Reshaping a minibinder against a Rubrobacter AhpC/TSA family protein

The target is an AhpC/TSA family protein from Rubrobacter.

Target sequence: MALSPGTLAPFFSTIASGSGRRVSLRSCAGRPLVLVFHGRENAEVVQRVNRALRERYPRAEELTVASVIDLSFVPPLYWGVASMELDRAFRQAAAELPDGVDPKDYVVILPDWTGSTTRKYRARGARHEAVSVVVDADSTVLGTVEGDDPAEPILAALEGRSGGR

Starting minibinder: DDDDDSDDDRAARELARALKEFWHLPGLQEFVEEFFRKHGGRFGGVTLEEFRRAARADSSDALERLLRDHPAVRRAMADRFRRR

Modelled complex:
């Protein structure tokens, strides 16, 4: 059952891969937040969402886009390997950014080591089909979009267009 | 004491198997290259090339021997493998 629009988004606080930046619901307040829950096999959804959203919201101050990856199934001996792969993903995405921007503000990869964030956001199926949760500047849920091509519905939710278009 | 030595041998074997299993992953290779580069190309008596040669061997035996013979390398890699 998806989160009800108009409710306060669930708490999370996570060390972002690559940058080491702590990212939490609280630190994201003041601007909209899009959380893209996905698995290893559908990671390209994040790149598509970032590209489409940054055409409309080019600066990090206007919108936070973060991917969330459930790693609760990873045994402890394998945590480092998973972390190294996510650090590489950060570096690859950072290399695609224009000169003069700080990568930690534009590439936000949130490993969910316990699965707690994924469960609280009702995104357990994200391995198979991405689940995007759209949150406003006041940390209130605007909506949930399921699918690996979610950019247009995400933009609609951010802009409040469901009733006005 | 003797249990400690046996535990170290088991740790070396388990870590060697994990390193060998995941050596194909670019993230692990990049980490190992950067790790040795930050230490001037040699750490704990092992060069990057010696480490790579052991990792590319047909089985994990070469890595296990390397990790057993160079405890500083084994500990550094084990610490990283258990870190989120």
């Amino acid at each position: 059952m998806a989160l009800s629009p108009g409710t306060l988004a669930p708490f999370f606080s996570t060390i972002a891969s690559g940058s080491g930046r702590r990212v939490s619901l609280r630190s994201c307040a003041g601007r909209p937040l899009v959380l893209v829950f996905h698995g290893r096999e559908n990671a390209e959804v994040v790149q598509r969402v970032n590209r489409a959203l940054r055409e409309r919201y080019p600066r990090a101050e206007e919108l936070t886009v973060a991917s969330v990856i459930d790693l609760s199934f990873v045994p402890p001996l394998y945590w480092g390997v998973a972390s190294m792969e996510l650090d590489r993903a950060f570096r690859q995405a950072a290399a695609e950014l224009p000169d003069g921007v700080d990568p930690k503000d534009y590439v936000v990869i949130l490993p969910d080591w316990t699965g707690s964030t994924t469960r609280k956001y009702r995104a357990r199926g994200a391995r198979h089909e991405a689940v995007s949760v759209v949150v406003d500047a006041d940390s209130t849920v605007l909506g949930t979009v399921e699918g690996d091509d979610p950019a247009e519905p995400i933009l609609a939710a951010l802009e409040g267009r469901s009733g006005g278009r | 004491d003797d249990d400690d030595d046996s535990d170290d041998d088991r740790a070396a074997r388990e870590l060697a198997r994990a390193l060998k299993e995941f050596w194909h992953l670019p993230g692990l290779q990049e980490f190992v290259e950067e790790f040795f580069r930050k230490h001037g190309g040699r750490f704990g008596g092992v060069t990057l090339e010696e480490f790579r040669r052991a990792a590319r061997a047909d089985s994990s035996d070469a890595l296990e021997r390397l990790l057993r013979d160079h405890p500083a390398v084994r500990r550094a890699m084990a610490d990283r493998f258990r870190r989120r």

Every structure and outcome here is a computed prediction, and none has been tested in the lab.

The thing to know about the first swap, Glu21Arg, is that it greatly strengthens the predicted interaction with the target. In the binder's first helix, Glu21 makes a hydrogen bond to the target's Tyr78, whereas the new arginine only grazes that ring. Arginine reverses the charge and has a longer reach, but these contacts don't explain so large a gain. This design becomes the incumbent, the best so far and the base for the next step.

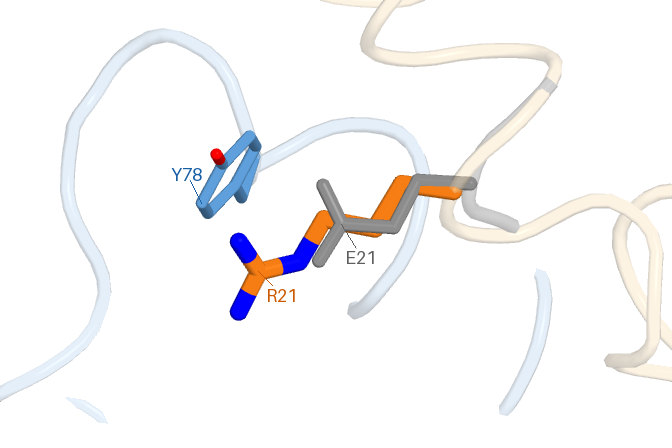
Glu21Arg beside the target's Tyr78, with the old side chain in gray, the new one in orange and target residues in blue. Only one of the repeated predictions is pictured each time, with dashes for its possible hydrogen bonds; the text goes by what most predictions agree on, which may be fewer bonds.

Following Leu25Ser, predicted binding is reduced. Leu25, in the loop after the binder's first helix, rests against the target's Glu85. Serine hydrogen-bonds to that glutamate instead, and the binder's Arg84 picks up a backbone hydrogen bond to the target's Ser83. The new bonds apparently don't repay the lost packing, perhaps because water already serves those polar groups well. Leucine stays.

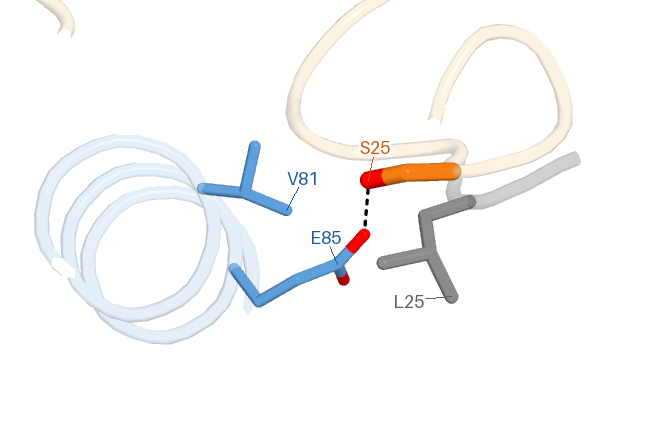
Leu25Ser with the target's Val81 and Glu85.

Checked in silico, Ala18Val looks like a major downgrade. Ala18 sits in the binder's first helix, just brushing the target's Tyr78, and with valine there the complex has no reliable predicted arrangement. Valine branches close to the backbone and suits a helix less well than alanine, so crowding or a less stable helix could be responsible. The swap is dropped.

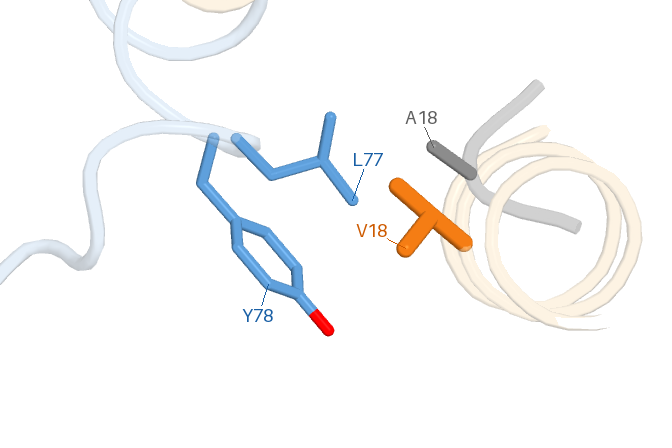
Ala18Val near the target's Leu77 and Tyr78.

Next is Arg84Pro, and modelled binding deteriorates sharply against the incumbent. Arg84, the binder's last residue, lies against the target's Trp79 and Trp113. Arginine's long chain and flat, charged tip are good partners for aromatic rings. Proline lacks that reach and restricts the backbone, which may be why the variant finds no convincing placement on the target. Arginine is kept.

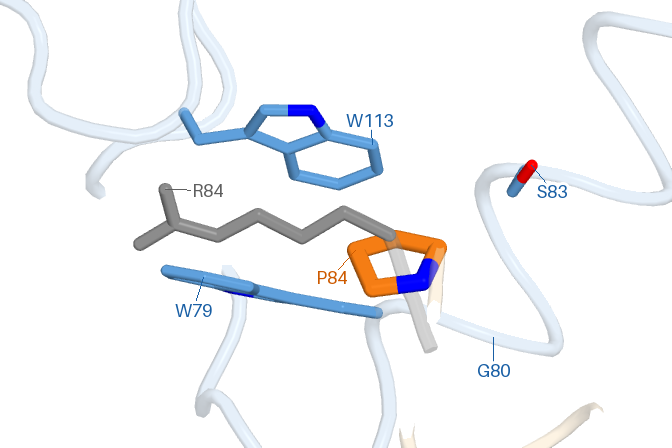
Arg84Pro with the target's Trp79, Gly80, Ser83 and Trp113.

With Phe81Leu, the binder is predicted to hold the target far less avidly. Phe81, in the binder's fifth helix, packs against the target's Val81 and Met84. Leucine keeps the backbone hydrogen bond to the target's Gly80 but loses that packing. The binder's Leu28 and Arg80 also come away from Met84, and Arg80 loses its hydrogen bond to the target's Ser83. Being hydrophobic is apparently not enough: the broad ring seems to seat its neighbors too. The incumbent stands.

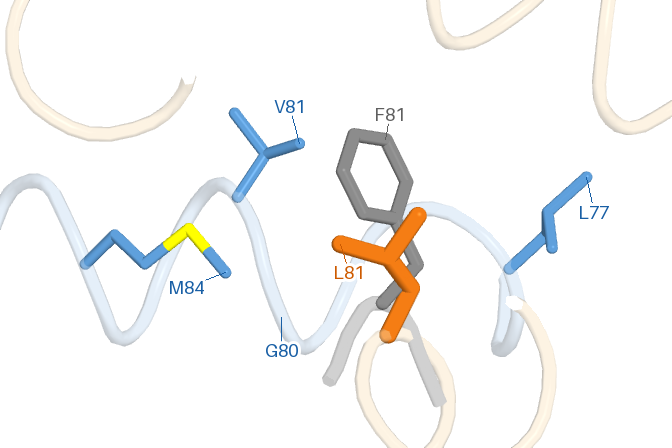
Phe81Leu among the target's Leu77, Gly80, Val81 and Met84.

The thing about Pro26Asn is that it weakens the predicted interaction. Pro26, at the start of the binder's second helix, leans on the target's Arg88, and so does asparagine, so the contacts don't account for the decline. Proline often favors the start of a helix, and its fixed backbone angle may hold this corner in shape. Proline remains.

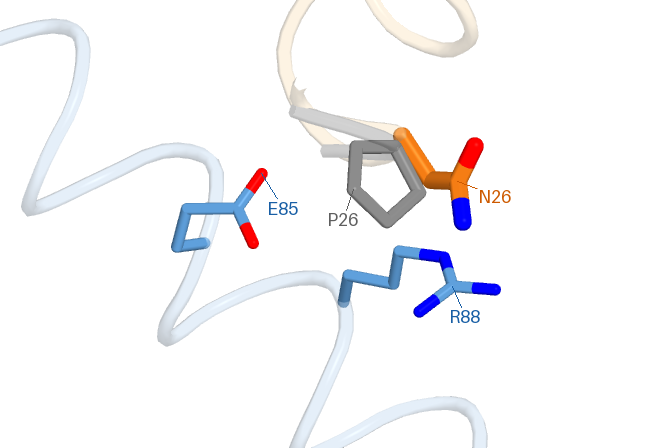
Pro26Asn beside the target's Glu85 and Arg88.

Following Gly27Ala, predicted binding is greatly enhanced. Gly27, early in the binder's second helix, offers a backbone hydrogen bond to the target's Glu85. Alanine gives up that bond and nestles against the target's Met84, Glu85 and Arg88. Its methyl group probably fills a small hollow between methionine and the carbon stems of the charged residues, and alanine also tends to steady a helix. This design, carrying Glu21Arg + Gly27Ala, is the new incumbent.

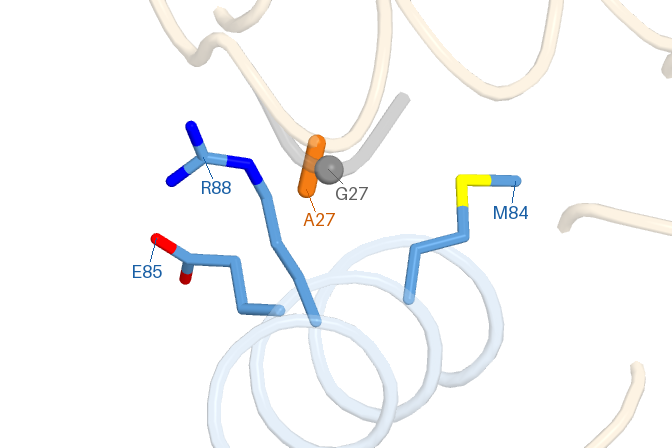
Gly27Ala with the target's Met84, Glu85 and Arg88.

Arg80Asn comes out of the calculation looking like a steep downgrade. From the binder's fifth helix, Arg80 hydrogen-bonds to the target's Ser83 and lies along its Met84. Asparagine, probably too short for either job, only skims the target's Gly80 and Met84. The binder's tail rearranges its contacts as well: Arg82 leaves the target's Leu77, and Arg83 trades its backbone hydrogen bond with Gly80 for one to Ser83. The swap is discarded.

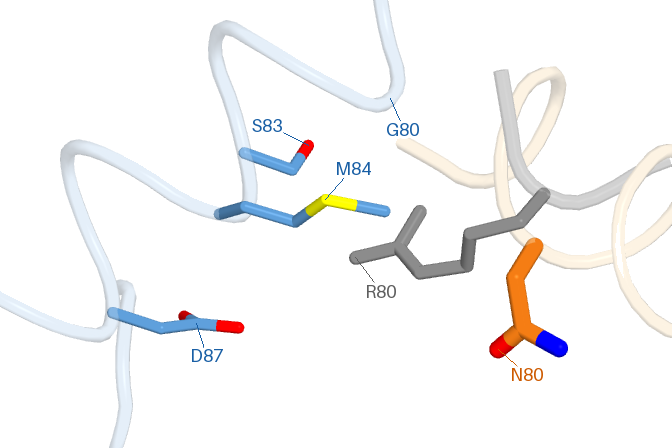
Arg80Asn with the target's Gly80, Ser83, Met84 and Asp87.

At the Arg21Gly step, computed binding falls well below the incumbent's. In the incumbent, the binder's Arg21 now packs against the target's Tyr78, while glycine makes no lasting contact. The binder's Ala18 also loses Tyr78, and its Arg82 loses the target's Leu77. With arginine ahead of both glutamate and glycine, a long, helix-friendly side chain able to lie against the ring seems the best fit here. Arg21 stays.

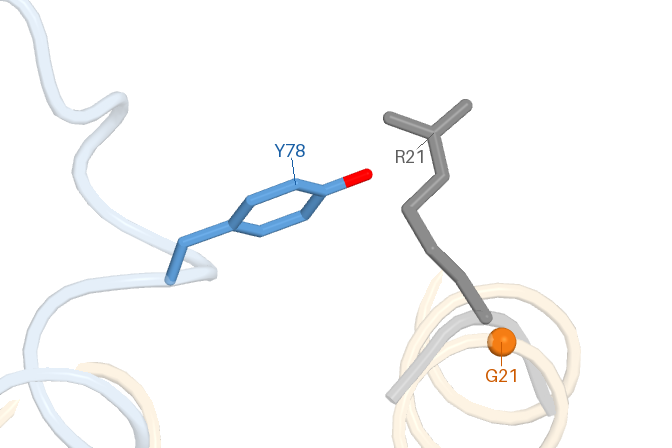
Arg21Gly beside the target's Tyr78.

With Glu30Pro, the binder may well bind the target much less avidly, as the prediction no longer settles on a dependable complex. Glu30, in the binder's second helix, packs against the target's Arg88 and forms salt bridges with both Arg88 and Arg91. Proline removes the complementary charge and the backbone NH that a helix uses for hydrogen bonding. Either loss could matter, and this swap can't separate them. Glutamate is retained.

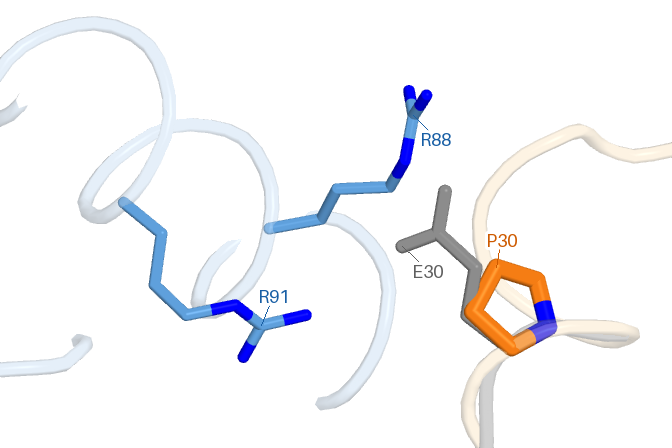
Glu30Pro laid onto the earlier design's pose, with the target's Arg88 and Arg91.

What Ala27Pro does is severely weaken the modelled interaction. The binder's Ala27 fits against the target's Met84, Glu85 and Arg88, but proline yields no trustworthy docked structure. Its ring may overfill the space or distort the helix opening next to the binder's Pro26. Set beside glycine and proline, a single methyl group looks like a good match for this spot, and alanine stays.

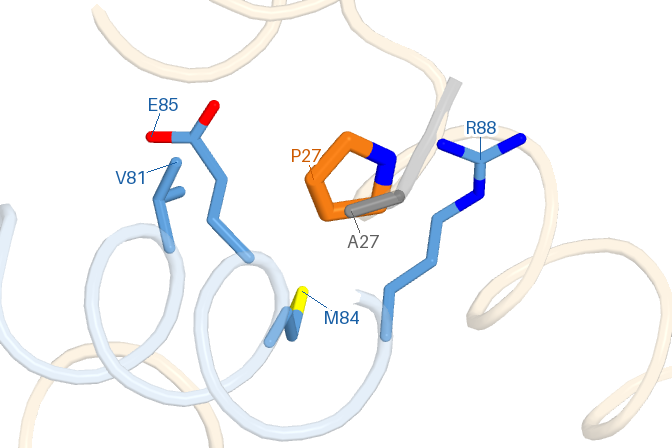
Ala27Pro laid onto the earlier design's pose, with the target's Val81, Met84, Glu85 and Arg88.

Following Pro26Ile, predicted binding is sharply reduced. Isoleucine touches the target's Arg88 just as proline does, so again the contacts give no explanation. A polar and a hydrophobic replacement have both fallen short, which suggests that the binder relies on proline's backbone shape where its second helix begins. The incumbent is unchanged.

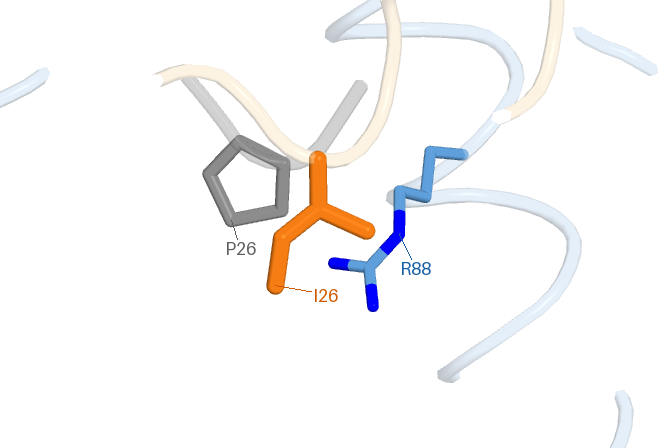
Pro26Ile beside the target's Arg88.

Run through the model, Arg83Phe looks like a heavy downgrade, with no well-defined binding position. Arg83, in the binder's tail, meets the target through a backbone-to-backbone hydrogen bond with Gly80. Phenylalanine could in principle make the same bond, so that contact doesn't explain the result. A bulky hydrophobic ring might change how the tail lies. Arginine is left in place.

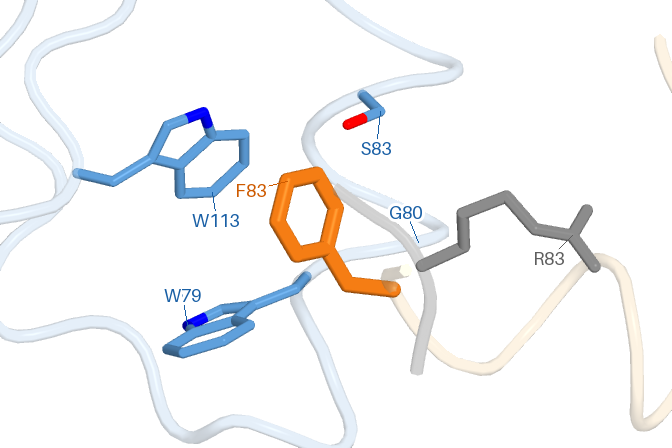
Arg83Phe with the target's Trp79, Gly80, Ser83 and Trp113.

For Phe81Glu, predicted binding drops far below the incumbent's. The binder's Phe81 covers the target's Val81 and Met84, while its backbone hydrogen-bonds to the target's Trp79 and Gly80. Glutamate leaves the model without a credible complex, plausibly because burying a charge against this greasy patch is costly. Together with the leucine result, this points to a need for both bulk and hydrophobicity. Phe81 is kept.

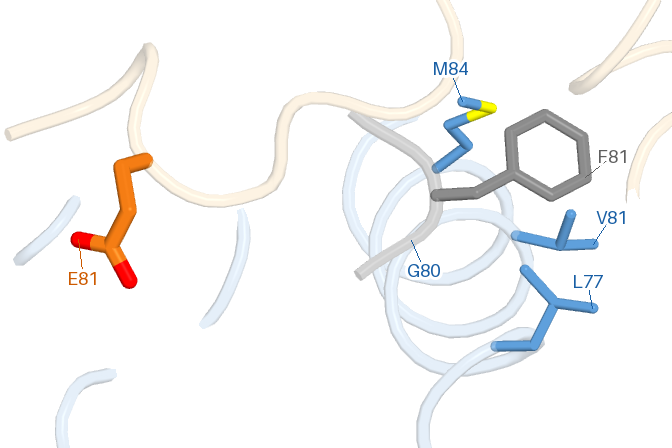
Phe81Glu laid onto the earlier design's pose, with the target's Leu77, Gly80, Val81 and Met84.

With Arg82Asn, the binder is expected to grip the target much less avidly. Arg82, at the end of the binder's fifth helix, packs against the target's Leu77, likely through its long carbon chain. The shorter asparagine keeps no consistent contact. Farther off, the binder's Ala18 loses the target's Leu77 and Tyr78, and its Leu25 loses Glu85, suggesting that Arg82 helps position the binder as a whole. The swap is not kept.

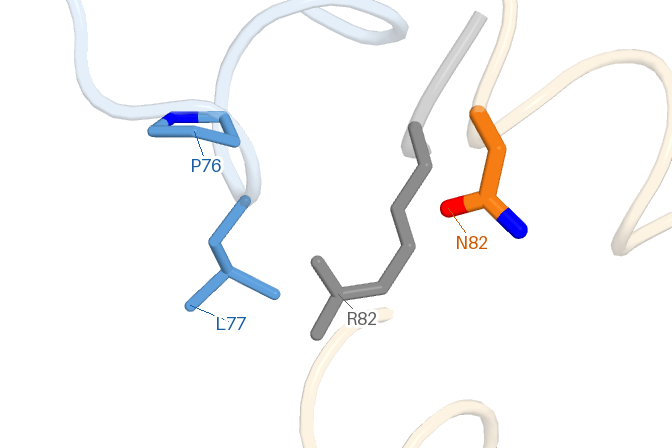
Arg82Asn near the target's Pro76 and Leu77.

The best design overall is Glu21Arg + Gly27Ala. It is predicted to bind far better than the starting design, and its interface is modelled with confidence.

Final minibinder: DDDDDSDDDRAARELARALKRFWHLPALQEFVEEFFRKHGGRFGGVTLEEFRRAARADSSDALERLLRDHPAVRRAMADRFRRR

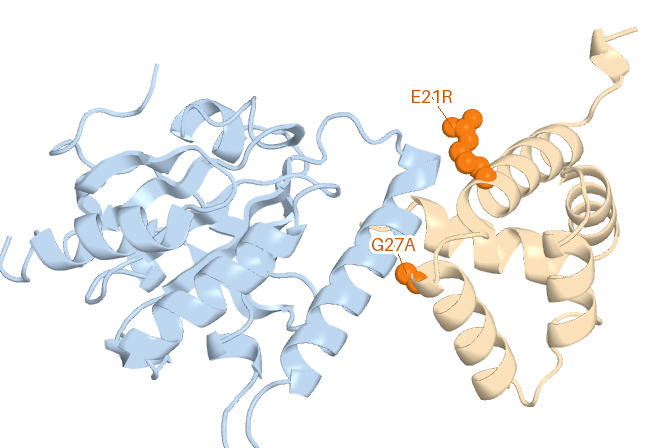
The whole final complex, with the target in pale blue, the binder in pale orange and the side chains that differ from the start as orange spheres.

The predictions favor a binder that covers the target's helical surface from Leu77 to Arg91 with closely fitted side chains. At the hydrophobic center, the target's Val81 and Met84 suit a large aromatic residue at binder position 81. The binder's Phe22, Leu28 and Phe31 also pack there, though none was varied. Toward the target's Leu77 and Tyr78, the preference is for a small alanine at binder position 18 and long arginines at 21 and 82.

Around the target's Glu85 and Arg88, the favored binder residues are leucine at 25, proline at 26 and alanine at 27, with glutamate at 30 pairing with the target's Arg88 and Arg91. At the binder's far end, arginine is preferred at 80 to reach the target's Ser83 and Met84, at 83 where the backbone meets Gly80, and at 84 to lie against Trp79 and Trp113.

The models argue against shortening the binder's arginines, shrinking or charging Phe81, putting valine at 18 or phenylalanine at 83, replacing Pro26, and adding proline at 27, 30 or 84. They also caution against trading packing for a hydrogen bond: at both 25 and 27, the residue that packs does better than the one that bonds to the target's Glu85.